# Side-chain swaps in a minibinder against leucyl/phenylalanyl-tRNA--protein transferase

A surface that mixes aromatic and aliphatic side chains with polar ones poses a double problem: a binder has to cover the oily groups without leaving the polar groups short of hydrogen bonds. An 83-residue minibinder faced such a site on the leucyl/phenylalanyl-tRNA--protein transferase of Candidatus Marinarcus aquaticus. All structures and binding effects here were computed, not measured.

Target sequence: MQFEYALLDFKELHVSKKVQSLLDKHTFTLVKNERFEEVIQQINGYHKDSWLLPQYTQILKTLFKTPSRDFELCSFELIEKKSNQLIAGELGYCIGKTYTSLTGFFKKEAQYNNCGKLQLVMLAHYLEQHDFDLWNLGHACMSYKIDLGAKVYQREAFLKRWFKAII

Starting binder: MPDNEKGGLYGFFDAVLGILEDLELLSEKNPETAREILDKIEDVLREIKEETDDDDEKEVIEFAIRFVQRFLPDIDKEERRRR

Predicted starting complex, target first:
């Protein structure tokens, strides 16, 4: 059972100068659900001991192909416009007006420095534009979540917000 | 950036646990949707188990099935009680 949650309120989003510079260049676009299989393949290559073995990815594929009214498994893709290449991305799920990140990847080449953070910032903009109430970034132990503007909530406060968001 | 860079098995358990906990919470407001999704997960796991010959992989799949089943009993108990 999880007791601490890193939640992002979109009005508190922090965009670093380096990421803002990338946004201003308009070199990348974020899309949703357009390259689900490639996102899985890249996540598998990103982790040497892949937890997304073919037999377990069948669960994710089934959920992705059969969304329900109150639950949707999603993929998000950061695409470099010129090359049409997938640079960063993630899997997550929506329940009502909540979004929860599961796992992701980003290319580590120097030319794509900060593209992992760029993907997160662009996702925050997408979620805000689509009237999501909160983004659950998961465990509260990682500094990049705080740098993005997330705050740590105890389980009781999280559940109060979560149940309000899924009505 | 993802929390699950530590390794394949830990990443799988973190993802599965997170989804299952949220489905349990969802069941308080929409038990039909939560059950539908849990049933889909269990059905796929049982198909994988039938197709797998590796004993170690079967043990992981069996654990996942039992874990999913922990969230179904309230719905099944309602059906058992006869109306």
């Amino acid at each position: 059972m999880q007791f601490e949650y890193a939640l992002l309120d979109f009005k508190e989003l922090h965009v670093s100068k380096k990421v803002q510079s990338l946004l201003d260049k308009h070199t990348f676009t974020l899309v949703k659900n357009e390259r689900f299989e490639e996102v899985i393949q890249q996540i598998n290559g990103y982790h040497k001991d892949s937890w997304l073995l073919p037999q377990y990815t069948q669960i994710l594929k089934t959920l992705f192909k059969t969304p329900s009214r109150d639950f949707e498994l999603c993929s998000f893709e950061l695409i470099e416009k010129k090359s049409n290449q997938l640079i960063a991305g993630e899997l997550g799920y929506c329940i009502g007006k909540t979004y929860t990140s599961l796992t992701g990847f980003f290319k580590k080449e120097a030319q794509y420095n900060n593209c992992g953070k760029l993907q997160l910032v662009m996702l925050a903009h997408y979620l805000e534009q689509h009237d999501f109430d909160l983004w659950n970034l998961g465990h509260a132990c990682m500094s990049y979540k705080i740098d993005l503007g997330a705050k740590v909530y105890q389980r009781e406060a999280f559940l109060k917000r979560w149940f309000k968001a899924i009505i | 950036m993802p929390d699950n860079e530590k390794g394949g098995l830990y990443g799988f358990f973190d993802a599965v646990l997170g989804i299952l906990e949220d489905l349990e919470l969802l069941s308080e407001k929409n038990p039909e949707t939560a059950r539908e999704i849990l049933d889909k997960i269990e059905d796929v796991l049982r198909e994988i188990k039938e197709e797998t010959d590796d004993d170690d992989e079967k043990e992981v799949i069996e654990f996942a099935i039992r874990f999913v089943q922990r969230f179904l009993p309230d719905i099944d108990k309602e059906e058992r009680r006869r109306r």

Each variant was made from the template, meaning the best design up to that point. Residues belong to the binder unless assigned to the target.

## 1. L26I

L26, in helix 1, rested against target I95. With isoleucine there, predicted binding showed a large loss relative to the template, and the swap was dropped. The binder could no longer be placed reliably, so the cause was unclear, though branching nearer the backbone may have spoiled the fit.

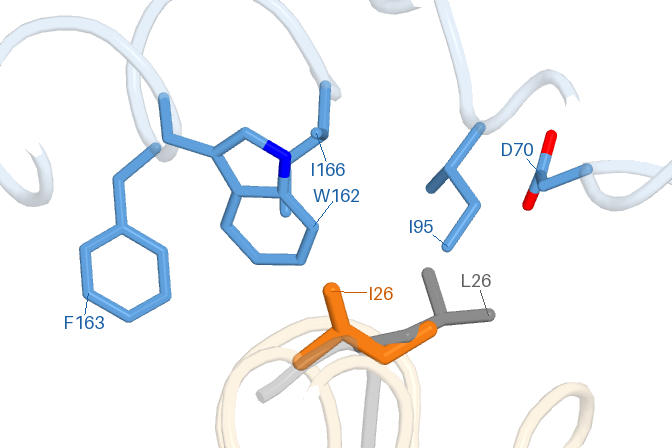
L26I near target D70, I95, W162, F163 and I166, with the old side chain gray, the new one orange and target residues blue. Only one of the repeated predictions is pictured each time, with dashes for its possible hydrogen bonds; some don't hold up in repeat predictions, and the text doesn't count them.

## 2. I41L

I41, in helix 2, lay against target I59 and L63. According to the model, leucine likely diminished binding severely, and the template stood. L41 only grazed target I59, and K40 lost a hydrogen bond to target T66, although I48 now reached target I59. Since the two isomers are similarly hydrophobic, shape probably made the difference.

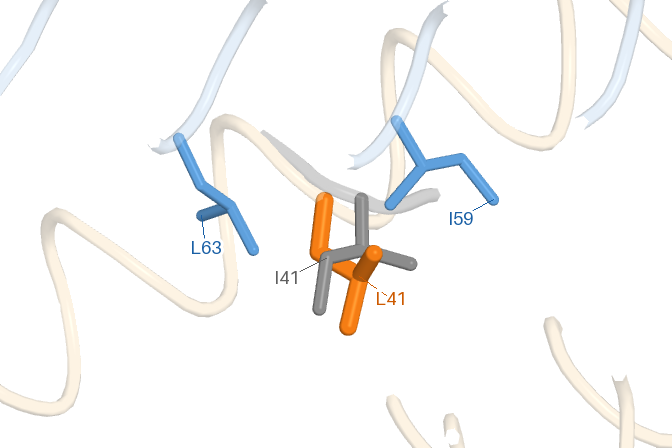
I41L beside target I59 and L63.

## 3. D3S, D22H and V44L

In helix 1, D3 brushed target M142 and Y144, while D22 lay against target Y93 and W162, hydrogen-bonding to the tyrosine. In helix 2, V44 contacted target Q58, I59 and T62. The three swaps were predicted to leave a far poorer binder than the template and were discarded.

H22 and L44 kept the old partners, and S3 grazed target D49. L26 gained target D70, and I48 replaced I41 against target I59. These modest shifts did not explain the loss or single out a swap.

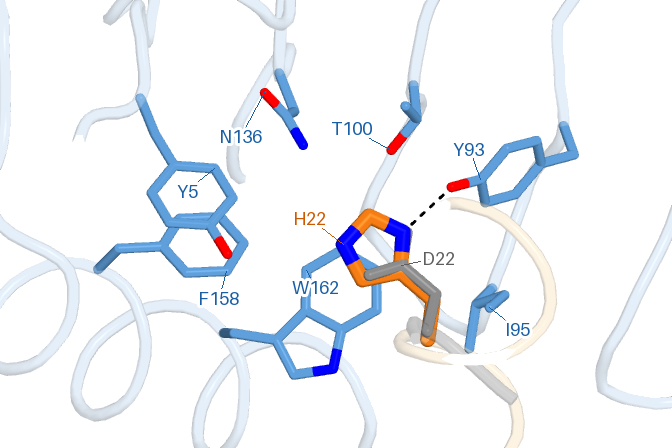
D22H among target residues including Y93, I95, T100 and W162.

## 4. D3E

D3, in only faint contact with target M142 and Y144, became glutamate. Modelled recognition of the target continued essentially unaltered, so the template stayed. E3 skimmed target G104 and Y144, and K40 added packing against target T66. Either acid probably sat too loosely to contribute much.

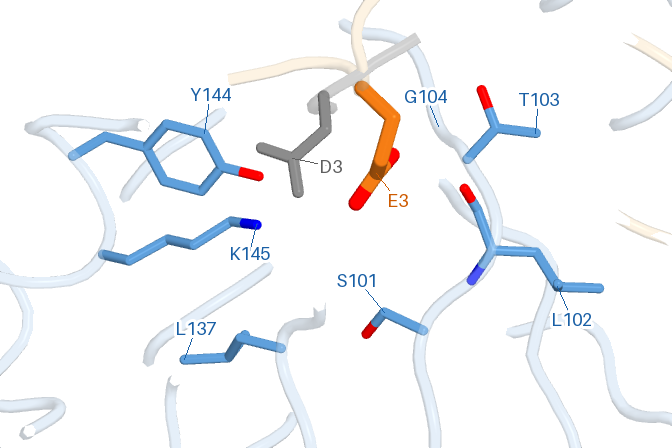
D3E near target residues including G104, Y144 and K145.

## 5. L25T

L25, in helix 1, covered target L159, W162 and F163. With threonine in its place, predicted binding suffered, and leucine was retained. T25 still met both aromatic residues but lost target L159, suggesting that a shorter, more polar side chain covered this hydrophobic patch less well.

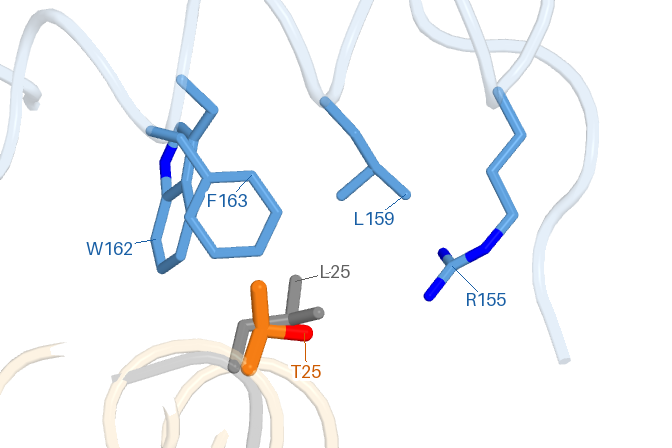
L25T with target R155, L159, W162 and F163.

## 6. I19K, E21A and L25Y

Along helix 1, I19 contacted target Y93 and L102, E21 grazed target M1 and Q2, and L25 covered target L159, W162 and F163. Together the swaps were predicted to reduce affinity sharply, and none was kept. No dependable bound structure emerged. Burying a lysine charge or crowding in a tyrosine could have been responsible, but neither was tested alone.

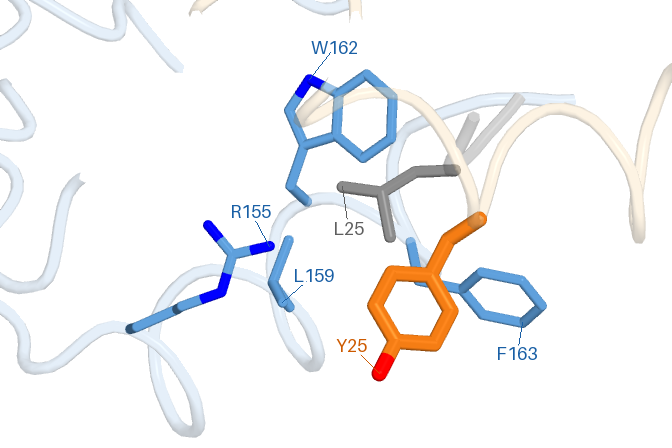
L25Y with target R155, L159, W162 and F163.

## 7. P2L

P2, in the N-terminal loop, leaned on target T103 and G104. Computed binding for the leucine variant came out about level with the template, which remained in place. L2 found no lasting partner, so the proline's contacts were probably dispensable.

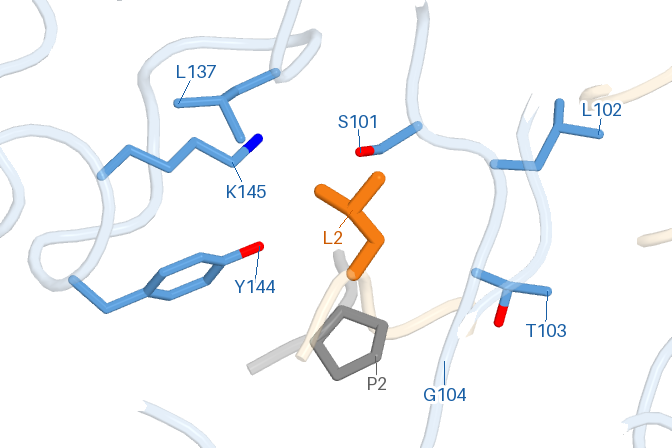
P2L near target residues including T103, G104 and Y144.

## 8. G8Q

G8, in helix 1, shared a backbone-to-backbone hydrogen bond with target D49. The model indicated that glutamine likely enhanced binding, and this variant became the template. Q8 lay against target D49 and L53 and hydrogen-bonded to the backbone of target S50. Its side chain probably engaged this loop more fully than glycine could, and it may also have steadied the helix.

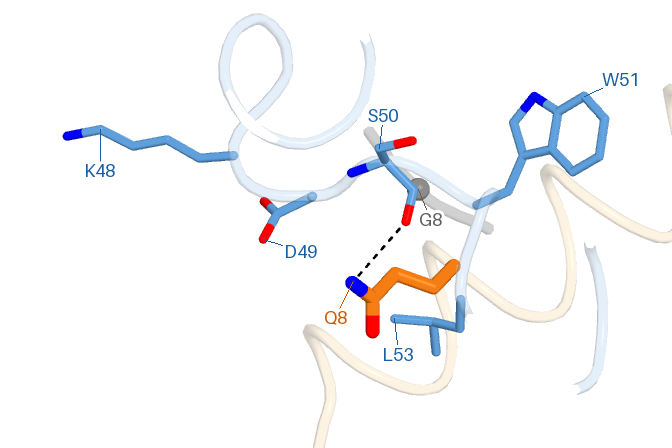
G8Q beside target K48, D49, S50, W51 and L53.

## 9. L25V, E28D and I41T

L25 covered target L159, W162 and F163, with E28 also against target F163. I41 had met target I59 and L63 in the starting design. These swaps were predicted to make a much poorer binder than the new template and were set aside. The complex was too uncertain to interpret. All three side chains became smaller, which may have loosened packing along both helices.

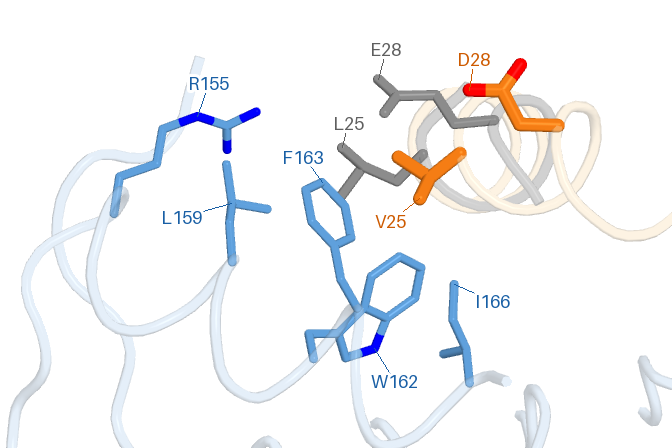
L25V and E28D with target R155, L159, W162, F163 and I166.

## 10. E21F, T33S and V44E

E21 lightly touched target M1 and Q2. In helix 2, T33 grazed target S68 and D70, and V44 rested on target Q58, I59 and T62. With the three swaps made, predicted recognition improved, and all were carried into the template.

F21 had no stable target contact. S33 settled against target D70 and hydrogen-bonded to it, while E44 kept valine's partners and added a hydrogen bond to target T62. L26 also gained target D70, and K40 gained target L63. The new hydrogen bonds offered a plausible explanation, though no swap could be credited individually.

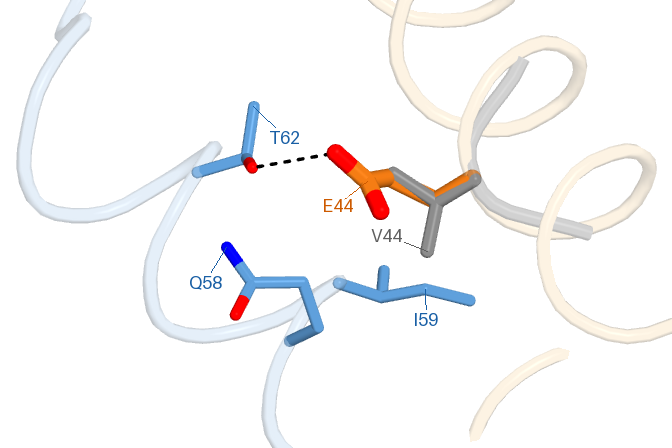
V44E beside target Q58, I59 and T62.

## 11. F12Q

F12, in helix 1, nestled among target W51, Y56 and I59. On its replacement by glutamine, modelled binding suffered, so the template was kept.

Q12 hydrogen-bonded to target S50 and contacted target W51, L53 and Y56. F13, G18 and I41 gained contacts too, but Q8 lost its hold on target S50 and L53, and K40 left target L63. The added polar bonds apparently could not repay the loss of aromatic packing and the disturbance of Q8.

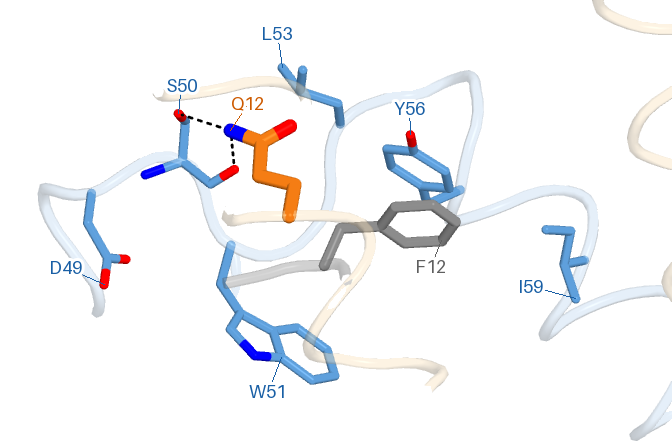
F12Q among target D49, S50, W51, L53, Y56 and I59.

## 12. L26G, I37T and E44V

L26 contacted target D70 and I95, and I37, in helix 2, met target F71. E44 lay along target Q58, I59 and T62, hydrogen-bonding to the last. Compared with the template, the combination was predicted to reduce affinity greatly and was rejected.

G26 merely brushed target W162 and I166. T37 kept target F71 and hydrogen-bonded to target S68, while V44 kept the packing without the hydrogen bond. Nearby, L25 lost target L159, E28 lost target F163, and the S33 bond moved to the backbone of target D70. Removing the leucine may have left a cavity and unsettled helix 1, but its effect was not isolated.

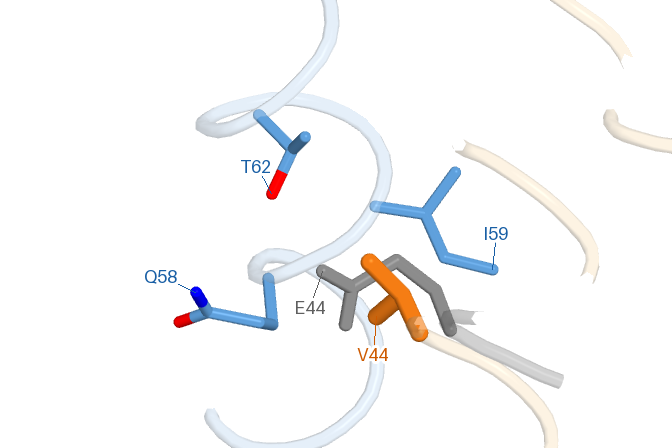
E44V beside target Q58, I59 and T62.

## 13. K40V

K40, in helix 2, lay against target L63 and T66, hydrogen-bonding to the threonine's backbone and side chain. For the valine variant, predicted binding was roughly at parity with the template, which stayed. V40 packed against target T62 and L63. Either this offset the lost hydrogen bonds, or they had been worth little in competition with water.

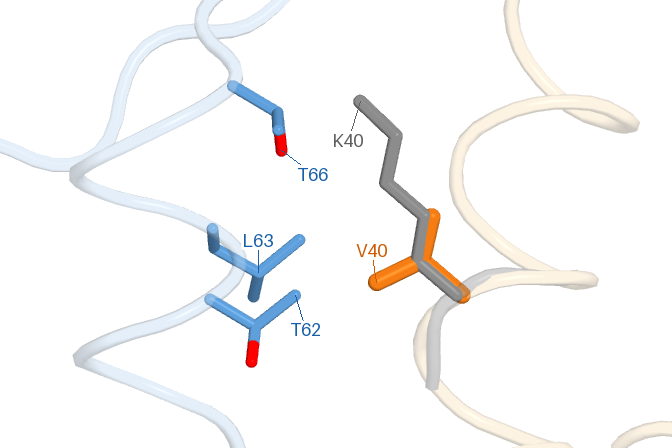
K40V with target T62, L63 and T66.

## 14. I37T

I37, which rested on target F71, was now swapped for threonine alone. By the model's account this likely had little effect on binding, and the template was unchanged. T37 held target F71 and hydrogen-bonded to target S68. S33 and E36 gained contacts with the same target loop, while K40 lost target L63. Threonine's methyl and hydroxyl seemed to suit this mixed environment, pointing to L26G, E44V or the combination as the source of the loss in variant 12.

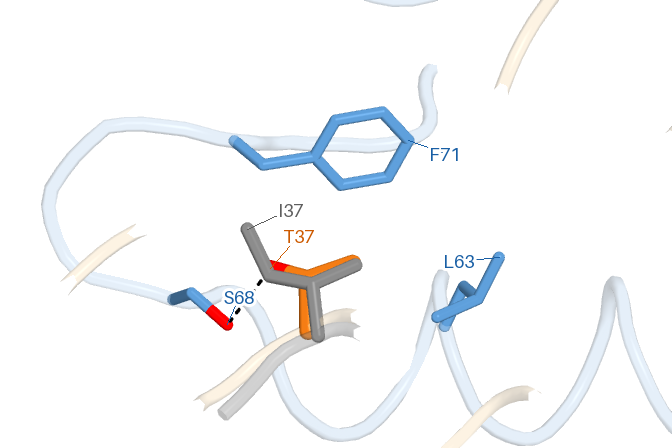
I37T with target L63, S68 and F71.

## 15. G11F, F12W and S33H

G11, in helix 1, scarcely reached target W51, F12 sat among target W51, Y56 and I59, and S33 hydrogen-bonded to target D70. The swaps were predicted to leave a far poorer binder than the template and were not kept. No reliable binding arrangement was found. Each swap added bulk, so crowding was plausible, although its location could not be established.

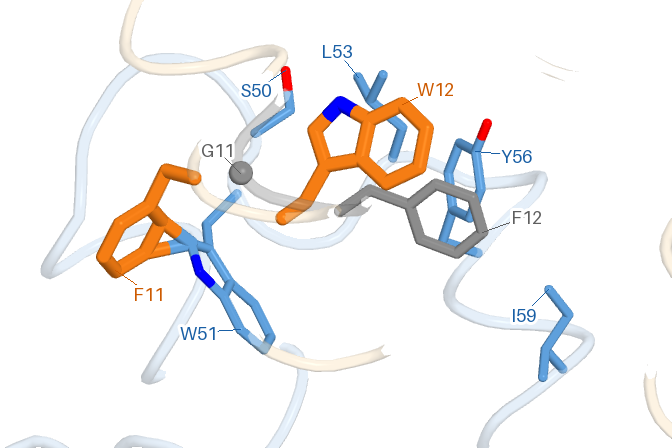
F12W and G11F near target S50, W51, L53, Y56 and I59.

## The final design and what the target favored

The best design was variant 10, which carried G8Q, E21F, T33S and V44E and was predicted to bind far better than the start.

Final binder: MPDNEKGQLYGFFDAVLGILFDLELLSEKNPESAREILDKIEDELREIKEETDDDDEKEVIEFAIRFVQRFLPDIDKEERRRR

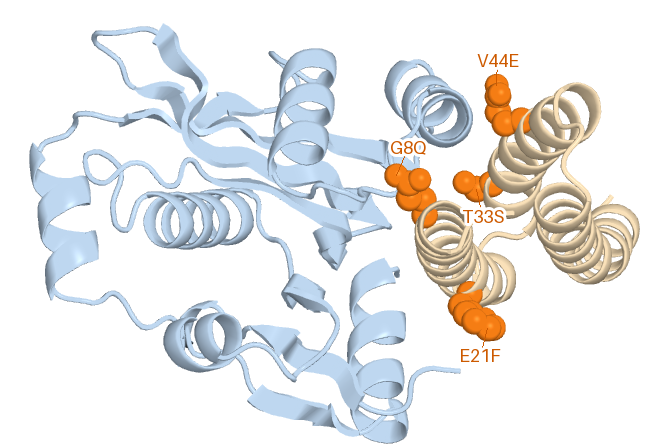
The final complex, with the target pale blue, the binder pale orange and side chains that differ from the start as orange spheres.

The predictions favored closely fitted hydrophobic side chains on helices 1 and 2: phenylalanine at 12 against target W51, Y56 and I59, leucine at 25 against target L159, W162 and F163, leucine at 26 against target I95, and isoleucine at 41 against target L63. Around these, they favored polar groups able to both pack and hydrogen-bond. The clearest was Q8 at the target's D49 to L53 loop, while S33 at target D70 and E44 at target T62 were supported only as part of a joint change.

Positions 2, 3, 37 and 40 tolerated the single swaps tried. The predictions argued against polar replacements at 12 or 25, against even an isomer at 26 or 41, and against enlarging 11, 12 and 33 together. Extra hydrogen bonds appeared useful only where the main hydrophobic contacts survived.